Engineer: The target is single-stranded DNA-binding protein from Alphaproteobacteria.

Target sequence: MAGVNKVILIGNLGKDPEIRQLQDGTKVAQFSIATSETWKDKMTGERRERTEWHRIVIFNDRLADIVERYLKKGSKVYVEGQLQTRKWTDPATNTDRYTTEVVLSRFRGELTMLDGRGNGEGAPEEISGFPDLSQIPSDTNAKVSSDFDDEIPF

Starting minibinder: SSEEEREEIERMIDQLYYDMYWLQETFEMMMKYLEAKLAEAEEEGDEEAAEALEEAMEEIIEAYNKESKKMQIFLKILKKLLQ

Predicted starting complex, target first:
Amino acid sequence: MAGVNKVILIGNLGKDPEIRQLQDGTKVAQFSIATSETWKDKMTGERRERTEWHRIVIFNDRLADIVERYLKKGSKVYVEGQLQTRKWTDPATNTDRYTTEVVLSRFRGELTMLDGRGNGEGAPEEISGFPDLSQIPSDTNAKVSSDFDDEIPF
Amino acid sequence: SSEEEREEIERMIDQLYYDMYWLQETFEMMMKYLEAKLAEAEEEGDEEAAEALEEAMEEIIEAYNKESKKMQIFLKILKKLLQ
Repeated sequence: MAGVNKVILIGNLGKDPEIRQLQDGTKVAQFSIATSETWKDKMTGERRERTEWHRIVIFNDRLADIVERYLKKGSKVYVEGQLQTRKWTDPATNTDRYTTEVVLSRFRGELTMLDGRGNGEGAPEEISGFPDLSQIPSDTNAKVSSDFDDEIPF
Repeated sequence: SSEEEREEIERMIDQLYYDMYWLQETFEMMMKYLEAKLAEAEEEGDEEAAEALEEAMEEIIEAYNKESKKMQIFLKILKKLLQ
């Protein structure tokens, strides 16, 4: 089978990363980053902005240590990883849901800190475009991201 | 070739970690849901429902631990093959 699965993103963290451990003791880092486009609306002359949020999961121990020690809300990073989508059943509704993540695995992926000088304060506030996922896994993020309604899937 | 075999084992390890991560995620989601239902049953004084929910939670914990252990054993085997 031939194909390419590579995602390259540059963006800012929306809140401090979450660090977790699997049952074998492996450290896992989770966070979301924002990527933004800005342009001038030709009709009104107003500046417009569109922000997309991307879930990042890291299973590489060395990179997870870097995230734990150095990344915080607003940090700017370069991320290189692979898309993976997981189907799961919501126990409350008994309906299937899909969560897509950019995965930096143990053997593949790159994370580079970009904003060591600039104080990393550019991340958007965590508001309507980034739902509260502190108590619910990532599936809700895919469901609530209304900015994606007009995109063609595939 | 030994290079192709190594890369395949590495891909298997990468996928296994992703599977273990999602097993944990789905387990936590189910437990949070059941814990909420248990709290409702206890507030309503429905002791029969509360006991059933506690039994379901115990069964889910046991199944999770069993599956997680299988995955950890497989992971150890794969890591040993890379050595």

Analyst: All structures and binding effects here are computed predictions, untested by experiment.

Engineer: The first step is W22Y+K32Y, in binder helix 1. W22 lies against target R86, W88, T99 and E101, hydrogen-bonding to E101, while K32 has no steady contact. What happens?

Analyst: It ranks worse than the start, which remains our reference. Y22 keeps target R86 and E101 but loses W88 and T99, probably because its smaller ring covers less surface. Y32 makes no steady contact.

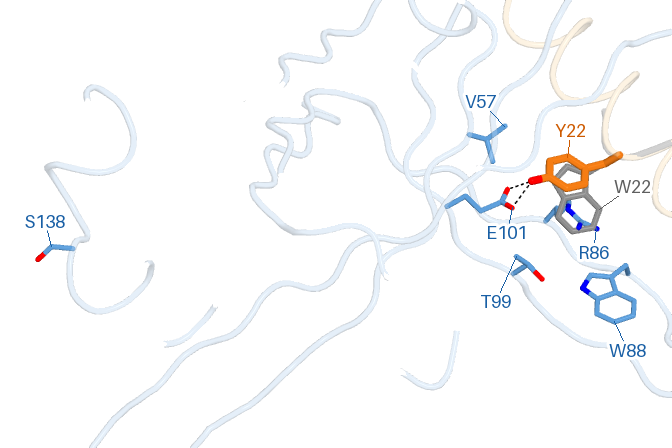
W22Y beside target R86, W88, T99 and E101, with the old side chain gray, the new one orange and target residues blue. Here and below, any dashes link polar atoms that lie close in one sampled model; the discussion ignores those that don't recur across predictions.

Engineer: What about Y21M+L75V? Y21 touches target L22, V28, V57 and F59 and hydrogen-bonds to Q30 and E101. L75, in helix 2, touches target D24.

Analyst: Computed binding goes down. M21 retains only target L22, V57 and F59, and V75 loses D24. Methionine cannot replace tyrosine's hydroxyl bonds, which may matter, though either change could contribute.

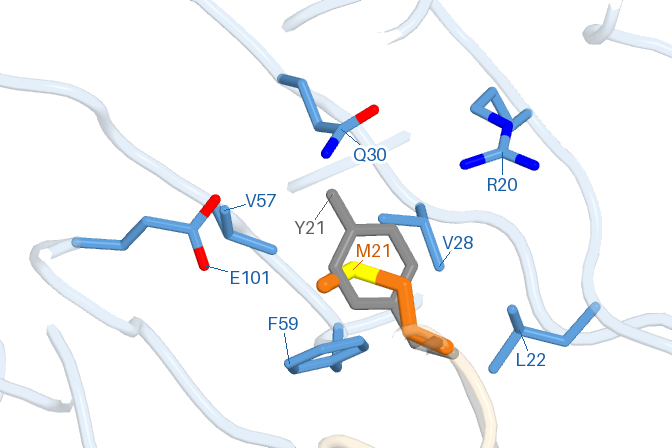
Y21M among target L22, Q30, V57, F59 and E101.

Engineer: And Y18H+Y64D? Y18 rests against target F59, Q84, R86 and V103, while Y64 hydrogen-bonds to target Q23.

Analyst: That ranks far worse. H18 keeps those neighbors and adds hydrogen bonds to target Q84 and E101, but D64 loses Q23, and binder Y21 loses its E101 bond. The losses may outweigh the new bonds.

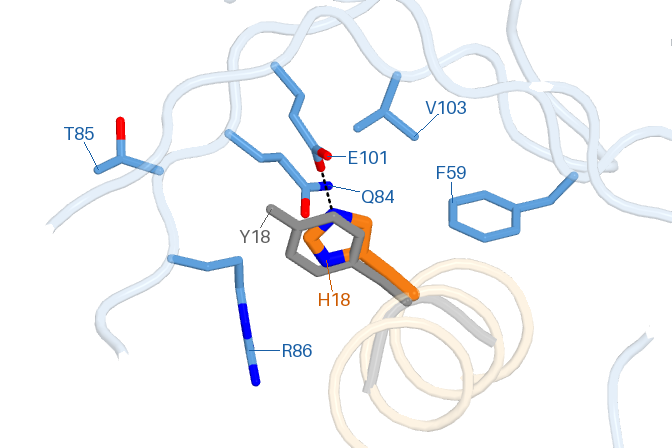
Y18H with target F59, Q84, R86, E101 and V103.

Engineer: Binder E10 and L82 both touch target F107. How does E10F+L82W fare?

Analyst: It is predicted to bind worse. F10 still meets target F107, W82 only grazes it, and binder D14 loses its bond to the F107 backbone. The bulkier rings may fit this patch poorly.

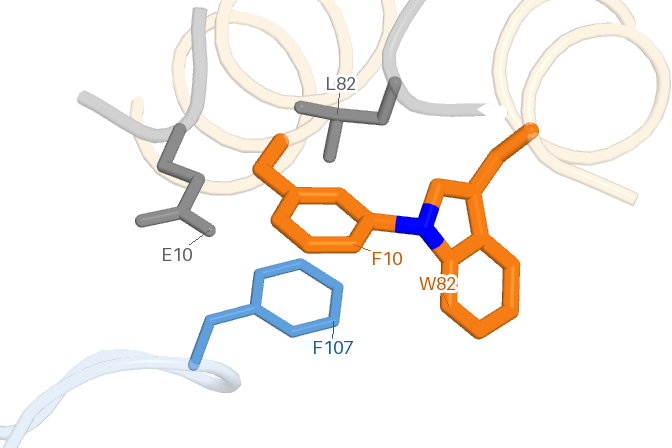
E10F+L82W around target F107.

Engineer: Y18R+Q24M replaces the ring beside target F59 and R86, and a glutamine bonded to the backbone of target Q21. What follows?

Analyst: The pair is expected to reduce affinity. R18 bonds to target Q82 but leaves R86, possibly through charge repulsion. M24 trades the backbone bond for contact with target R20 and L22. Binder Y21 and W22 both lose their bonds to target E101.

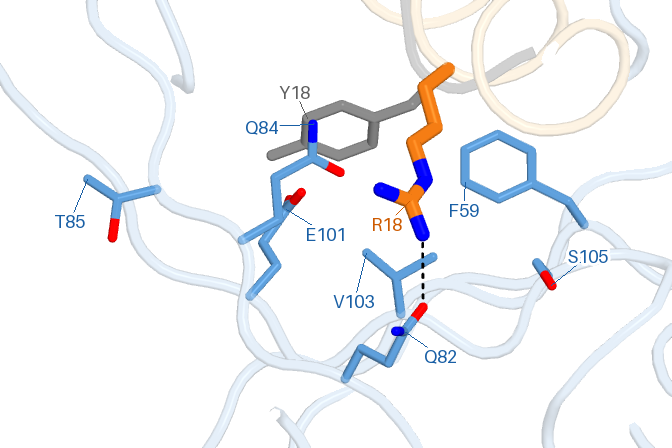
Y18R near target F59, Q82, Q84 and V103.

Engineer: Y18W+K32Q enlarges that same ring and alters a lysine with no steady partner. How does it compare?

Analyst: It ranks worse than the reference. W18 keeps tyrosine's neighbors and bonds to target Q84, but binder W22 loses contact with target E101. The larger ring may disturb its neighbor one helical turn away.

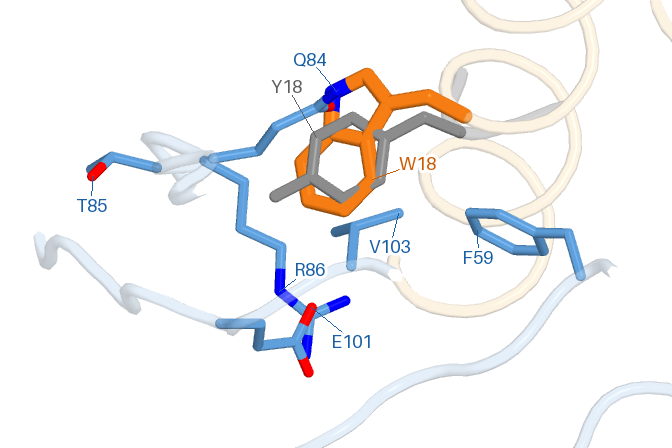
Y18W beside target F59, Q84, R86 and V103.

Engineer: What of Y18E+Q24N, again at the positions facing target F59 and the Q21 backbone?

Analyst: Computed binding falls sharply. E18 touches target F59 and bonds to Q84 but loses R86 and V103, while N24 loses the backbone bond. Less aromatic surface and a shorter amide are plausible causes.

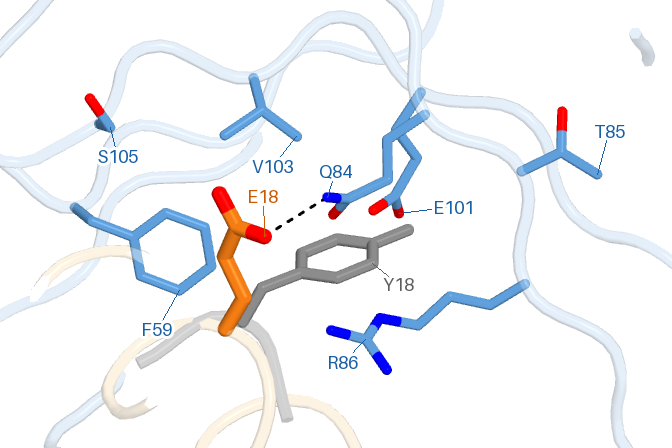
Y18E with target F59, Q84, R86 and V103.

Engineer: Binder D19 forms a salt bridge with target R86, and L75 touches target D24. What does D19H+L75K do?

Analyst: It is predicted to be damaging. H19 has no steady partner. K75 gains a salt bridge to target D24, but binder Y17 loses its bonds to target D24 and T26, so the new bridge may compete with existing interactions.

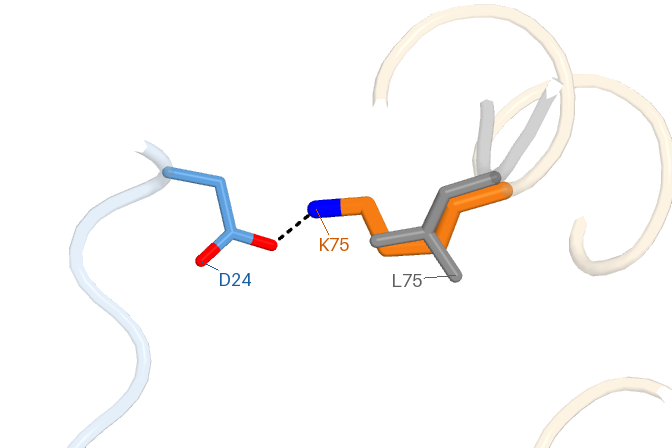
L75K beside target D24.

Engineer: Consider D14L+E25H+E28D. D14 hydrogen-bonds to target S105 and the backbone of R106 and F107, while E25 and E28 form salt bridges with target R20.

Analyst: This ranks far worse. L14 merely rests on target S105, and H25 and D28 only brush R20. Removing polar anchors at two sites probably explains the drop, but their shares cannot be separated.

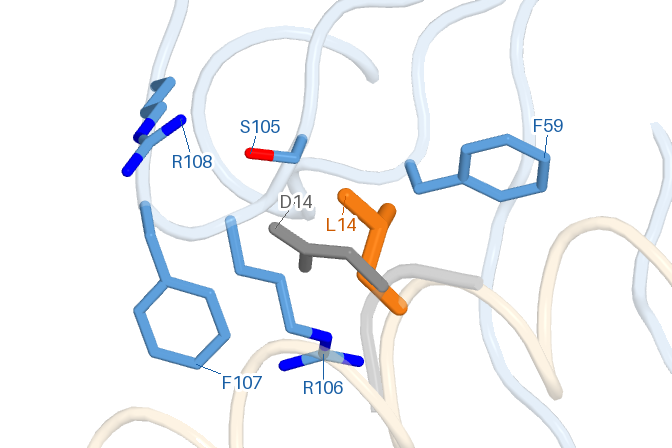
D14L at target S105, R106, F107 and R108.

Engineer: E25L+M57I replaces one partner of target R20 and a helix 2 methionine without steady contact. What is the result?

Analyst: It is predicted to be tolerated, ranking about the same, so the reference stays. The binder shifts, and L25 meets target R86. The salt bridge from binder position 25 appears dispensable.

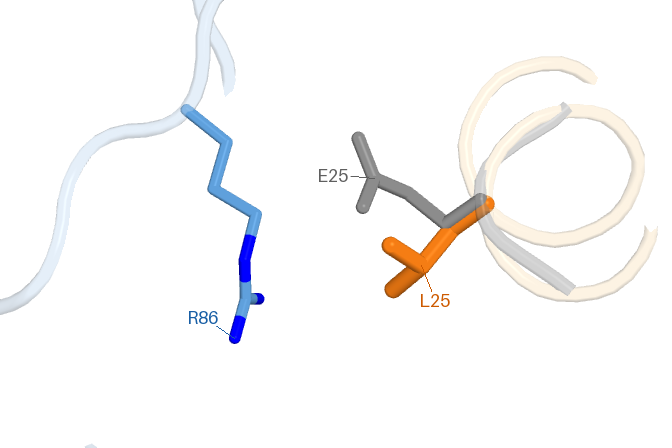
E25L near target R86, with the old binder laid onto the new pose.

Engineer: And E10Q+I13H+K32E? E10 and I13 lie against target F107, while K32 has no regular partner.

Analyst: It is predicted to bind much worse. Q10 and H13 still touch target F107, and H13 adds R106, but binder D14 loses both backbone bonds there. A polar ring replacing isoleucine may unsettle the fit against this loop, though that change is not isolated.

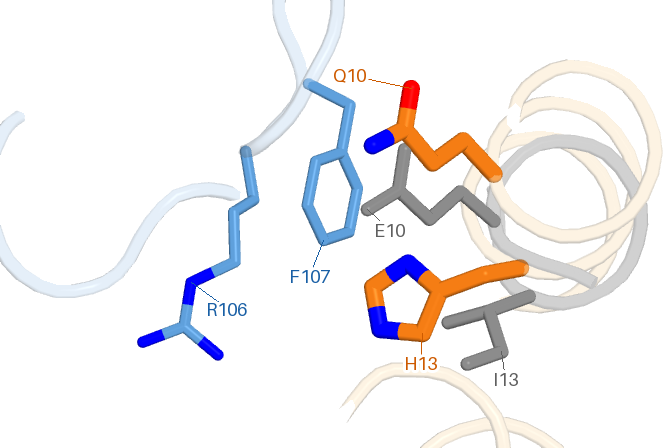
E10Q+I13H beside target R106 and F107.

Engineer: How about Y18W+T26N+M30A? Besides Y18 on the target's F59 patch, binder T26 grazes target W88 and M30 touches target P91.

Analyst: Computed binding goes down. W18 and N26 keep similar contacts, while A30 loses target P91. Binder W22 loses target T99 and E101. Both steps with W18 cost that E101 contact, which supports the crowding explanation.

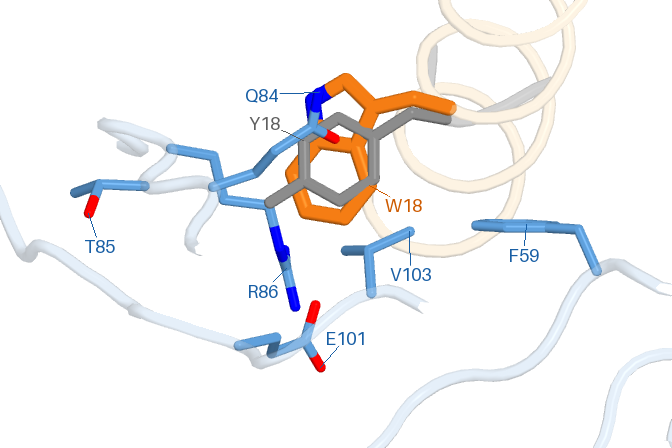
Y18W among target F59, Q84, R86, E101 and V103.

Engineer: In Y18T+Q24I+M29Y, the old residues meet the target's F59 patch, Q21 backbone and W88, respectively. Where does it rank?

Analyst: It ranks worse. T18 bonds to target Q84 but loses the ring's packing, and I24 swaps its bond for contact with target L22 and Q23. Y29 adds target P91, F148 and a bond to D90, apparently too little to compensate.

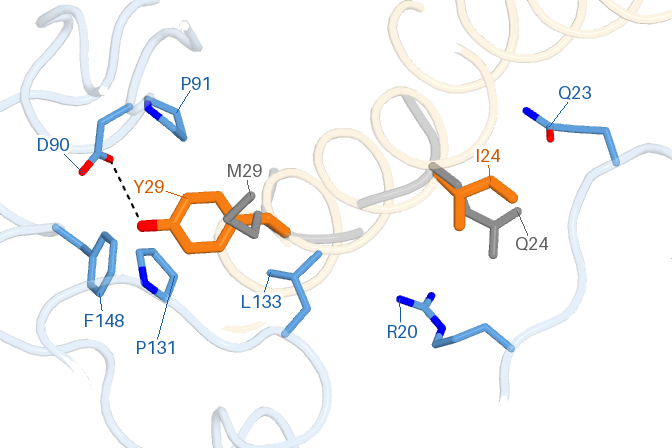
Q24I+M29Y near target Q23, D90, P91 and F148, with the old binder laid onto the new pose.

Engineer: What about E25L+K79F? E25 pairs with target R20, and K79, in helix 2, sits near the similarly charged target R106.

Analyst: It ranks better and becomes the reference. F79 lies against target R106, while L25 only skims R20. Since E25L was about neutral alongside M57I, the likely gain is replacing charge repulsion with a ring against arginine, although K79F never appears alone.

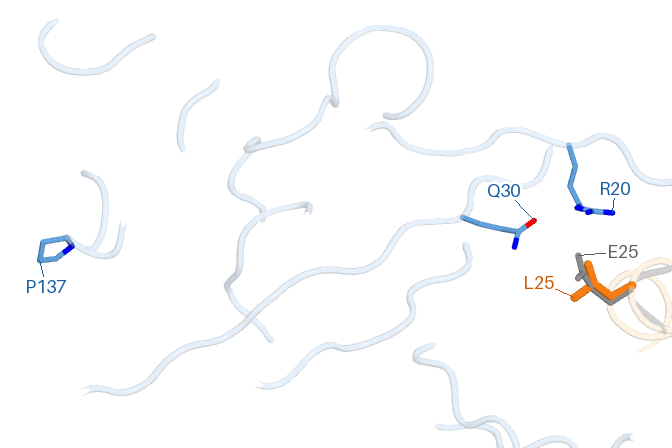
E25L with target R20, Q30 and P137.

Engineer: On that reference, D14L+Y21R alters the aspartate bonded to the target's S105 loop and the tyrosine bonded to target Q30 and E101. What happens?

Analyst: It is expected to reduce affinity greatly. No reliable binding arrangement emerges, so the new contacts are unknown. Leucine cannot make aspartate's side-chain bonds, and arginine may suit the surface around target V57 and F59 poorly.

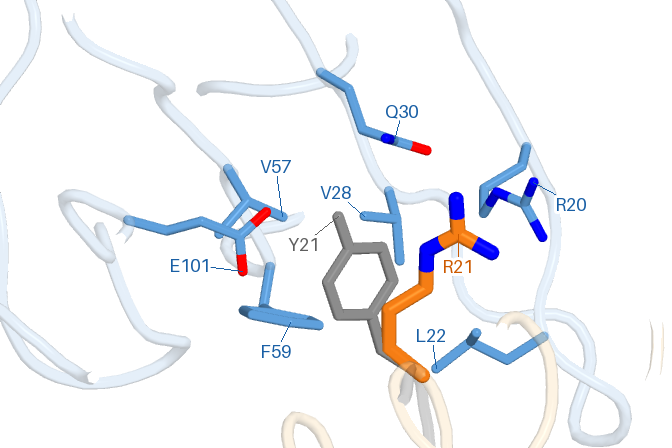
Y21R near target Q30, V57, F59 and E101, with the variant laid onto the earlier design's pose.

Engineer: And D14E+M29K+Q72V? D14 holds that same loop, M29 touches target W88, and Q72 meets target Q23 and D24, bonding to Q23.

Analyst: Computed binding goes up, and all three changes join the reference. E14 loses the backbone bonds but keeps target S105 and F107 and gains a salt bridge to R108. K29 touches target W88 and P91, while V72 retains Q23 and D24 without the bond. The longer acid's reach may help, but no change can be credited alone.

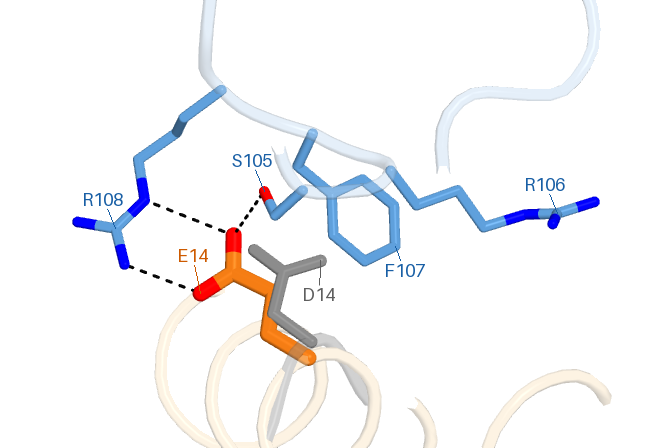
D14E beside target S105, R106, F107 and R108.

Engineer: What does Y17E+W22T do? Y17 bonds to target D24, T26 and R106 and touches F59. W22 spans target R86, W88, T99, E101 and F154.

Analyst: It ranks about the same, and the reference stays. E17 keeps target F59 and forms a salt bridge with R106, despite nearby negative D24. T22 touches only target R86. Binder K29 gains a bridge to target D150, while binder D19 loses its own to R86. New charge pairs may offset lost packing, but the contacts do not fully explain the tie.

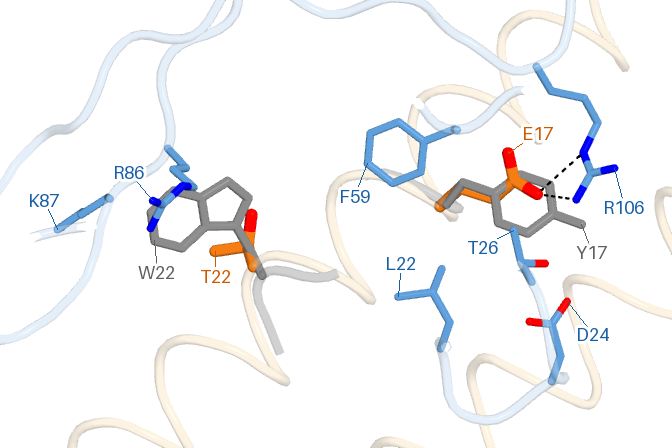
Y17E+W22T with target D24, T26, F59, R86 and R106.

Engineer: How about E14Q+Y21N+S68D? E14 pairs with target R108, Y21 sits against target V28, V57 and F59 while bonding to R55 and E101, and S68 touches target Q23.

Analyst: It is predicted to be severely damaging, and the binder cannot be placed with confidence. Losing the charge at binder position 14 and the ring at 21 may remove important anchors, but there are no dependable contacts to confirm this.

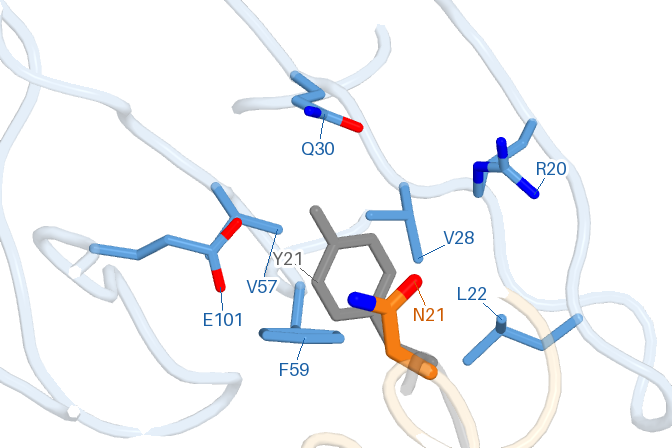
Y21N near target V28, V57, F59 and E101, with the variant laid onto the earlier design's pose.

Engineer: Which design ranks best overall?

Analyst: The one carrying D14E+E25L+M29K+Q72V+K79F. It is predicted to bind better than the start, with a confidently modeled interface.

Its sequence: SSEEEREEIERMIEQLYYDMYWLQLTFEKMMKYLEAKLAEAEEEGDEEAAEALEEAMEEIIEAYNKESKKMVIFLKILFKLLQ

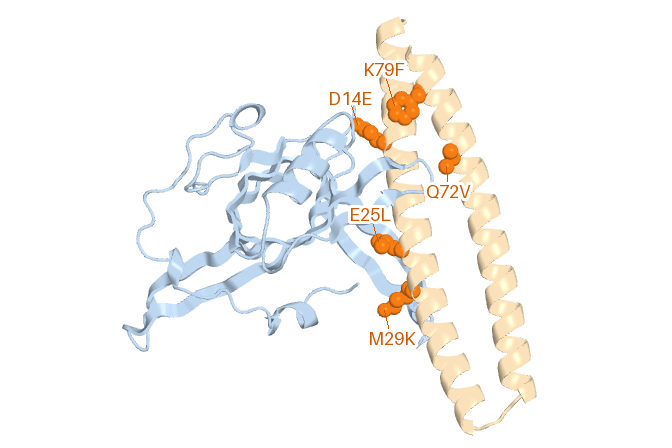
The final complex, with the target pale blue, the binder pale orange and side chains that differ from the start as orange spheres.

Engineer: What does this target want from a binder?

Analyst: The predictions favor a helix 1 that lays tyrosines 18 and 21 across the target's strands, combining packing around F59 with hydrogen bonds to E101. Every step replacing either ranks worse, though always with other changes. They also favor an acid at binder position 14 for the target loop from S105 to R108, nonpolar I13 and L82 against target F107, and phenylalanine rather than lysine at 79, facing target R106.

The best design also keeps binder D19 and E28 paired with target R86 and R20, and binder Q24 bonded to the target's Q21 backbone. Binder position 25 can do without its charge, and 17 and 22 tolerate at least one joint replacement. The predictions argue against leucine at 14, extra bulk around target F107, and new contacts that come at the expense of the central tyrosines.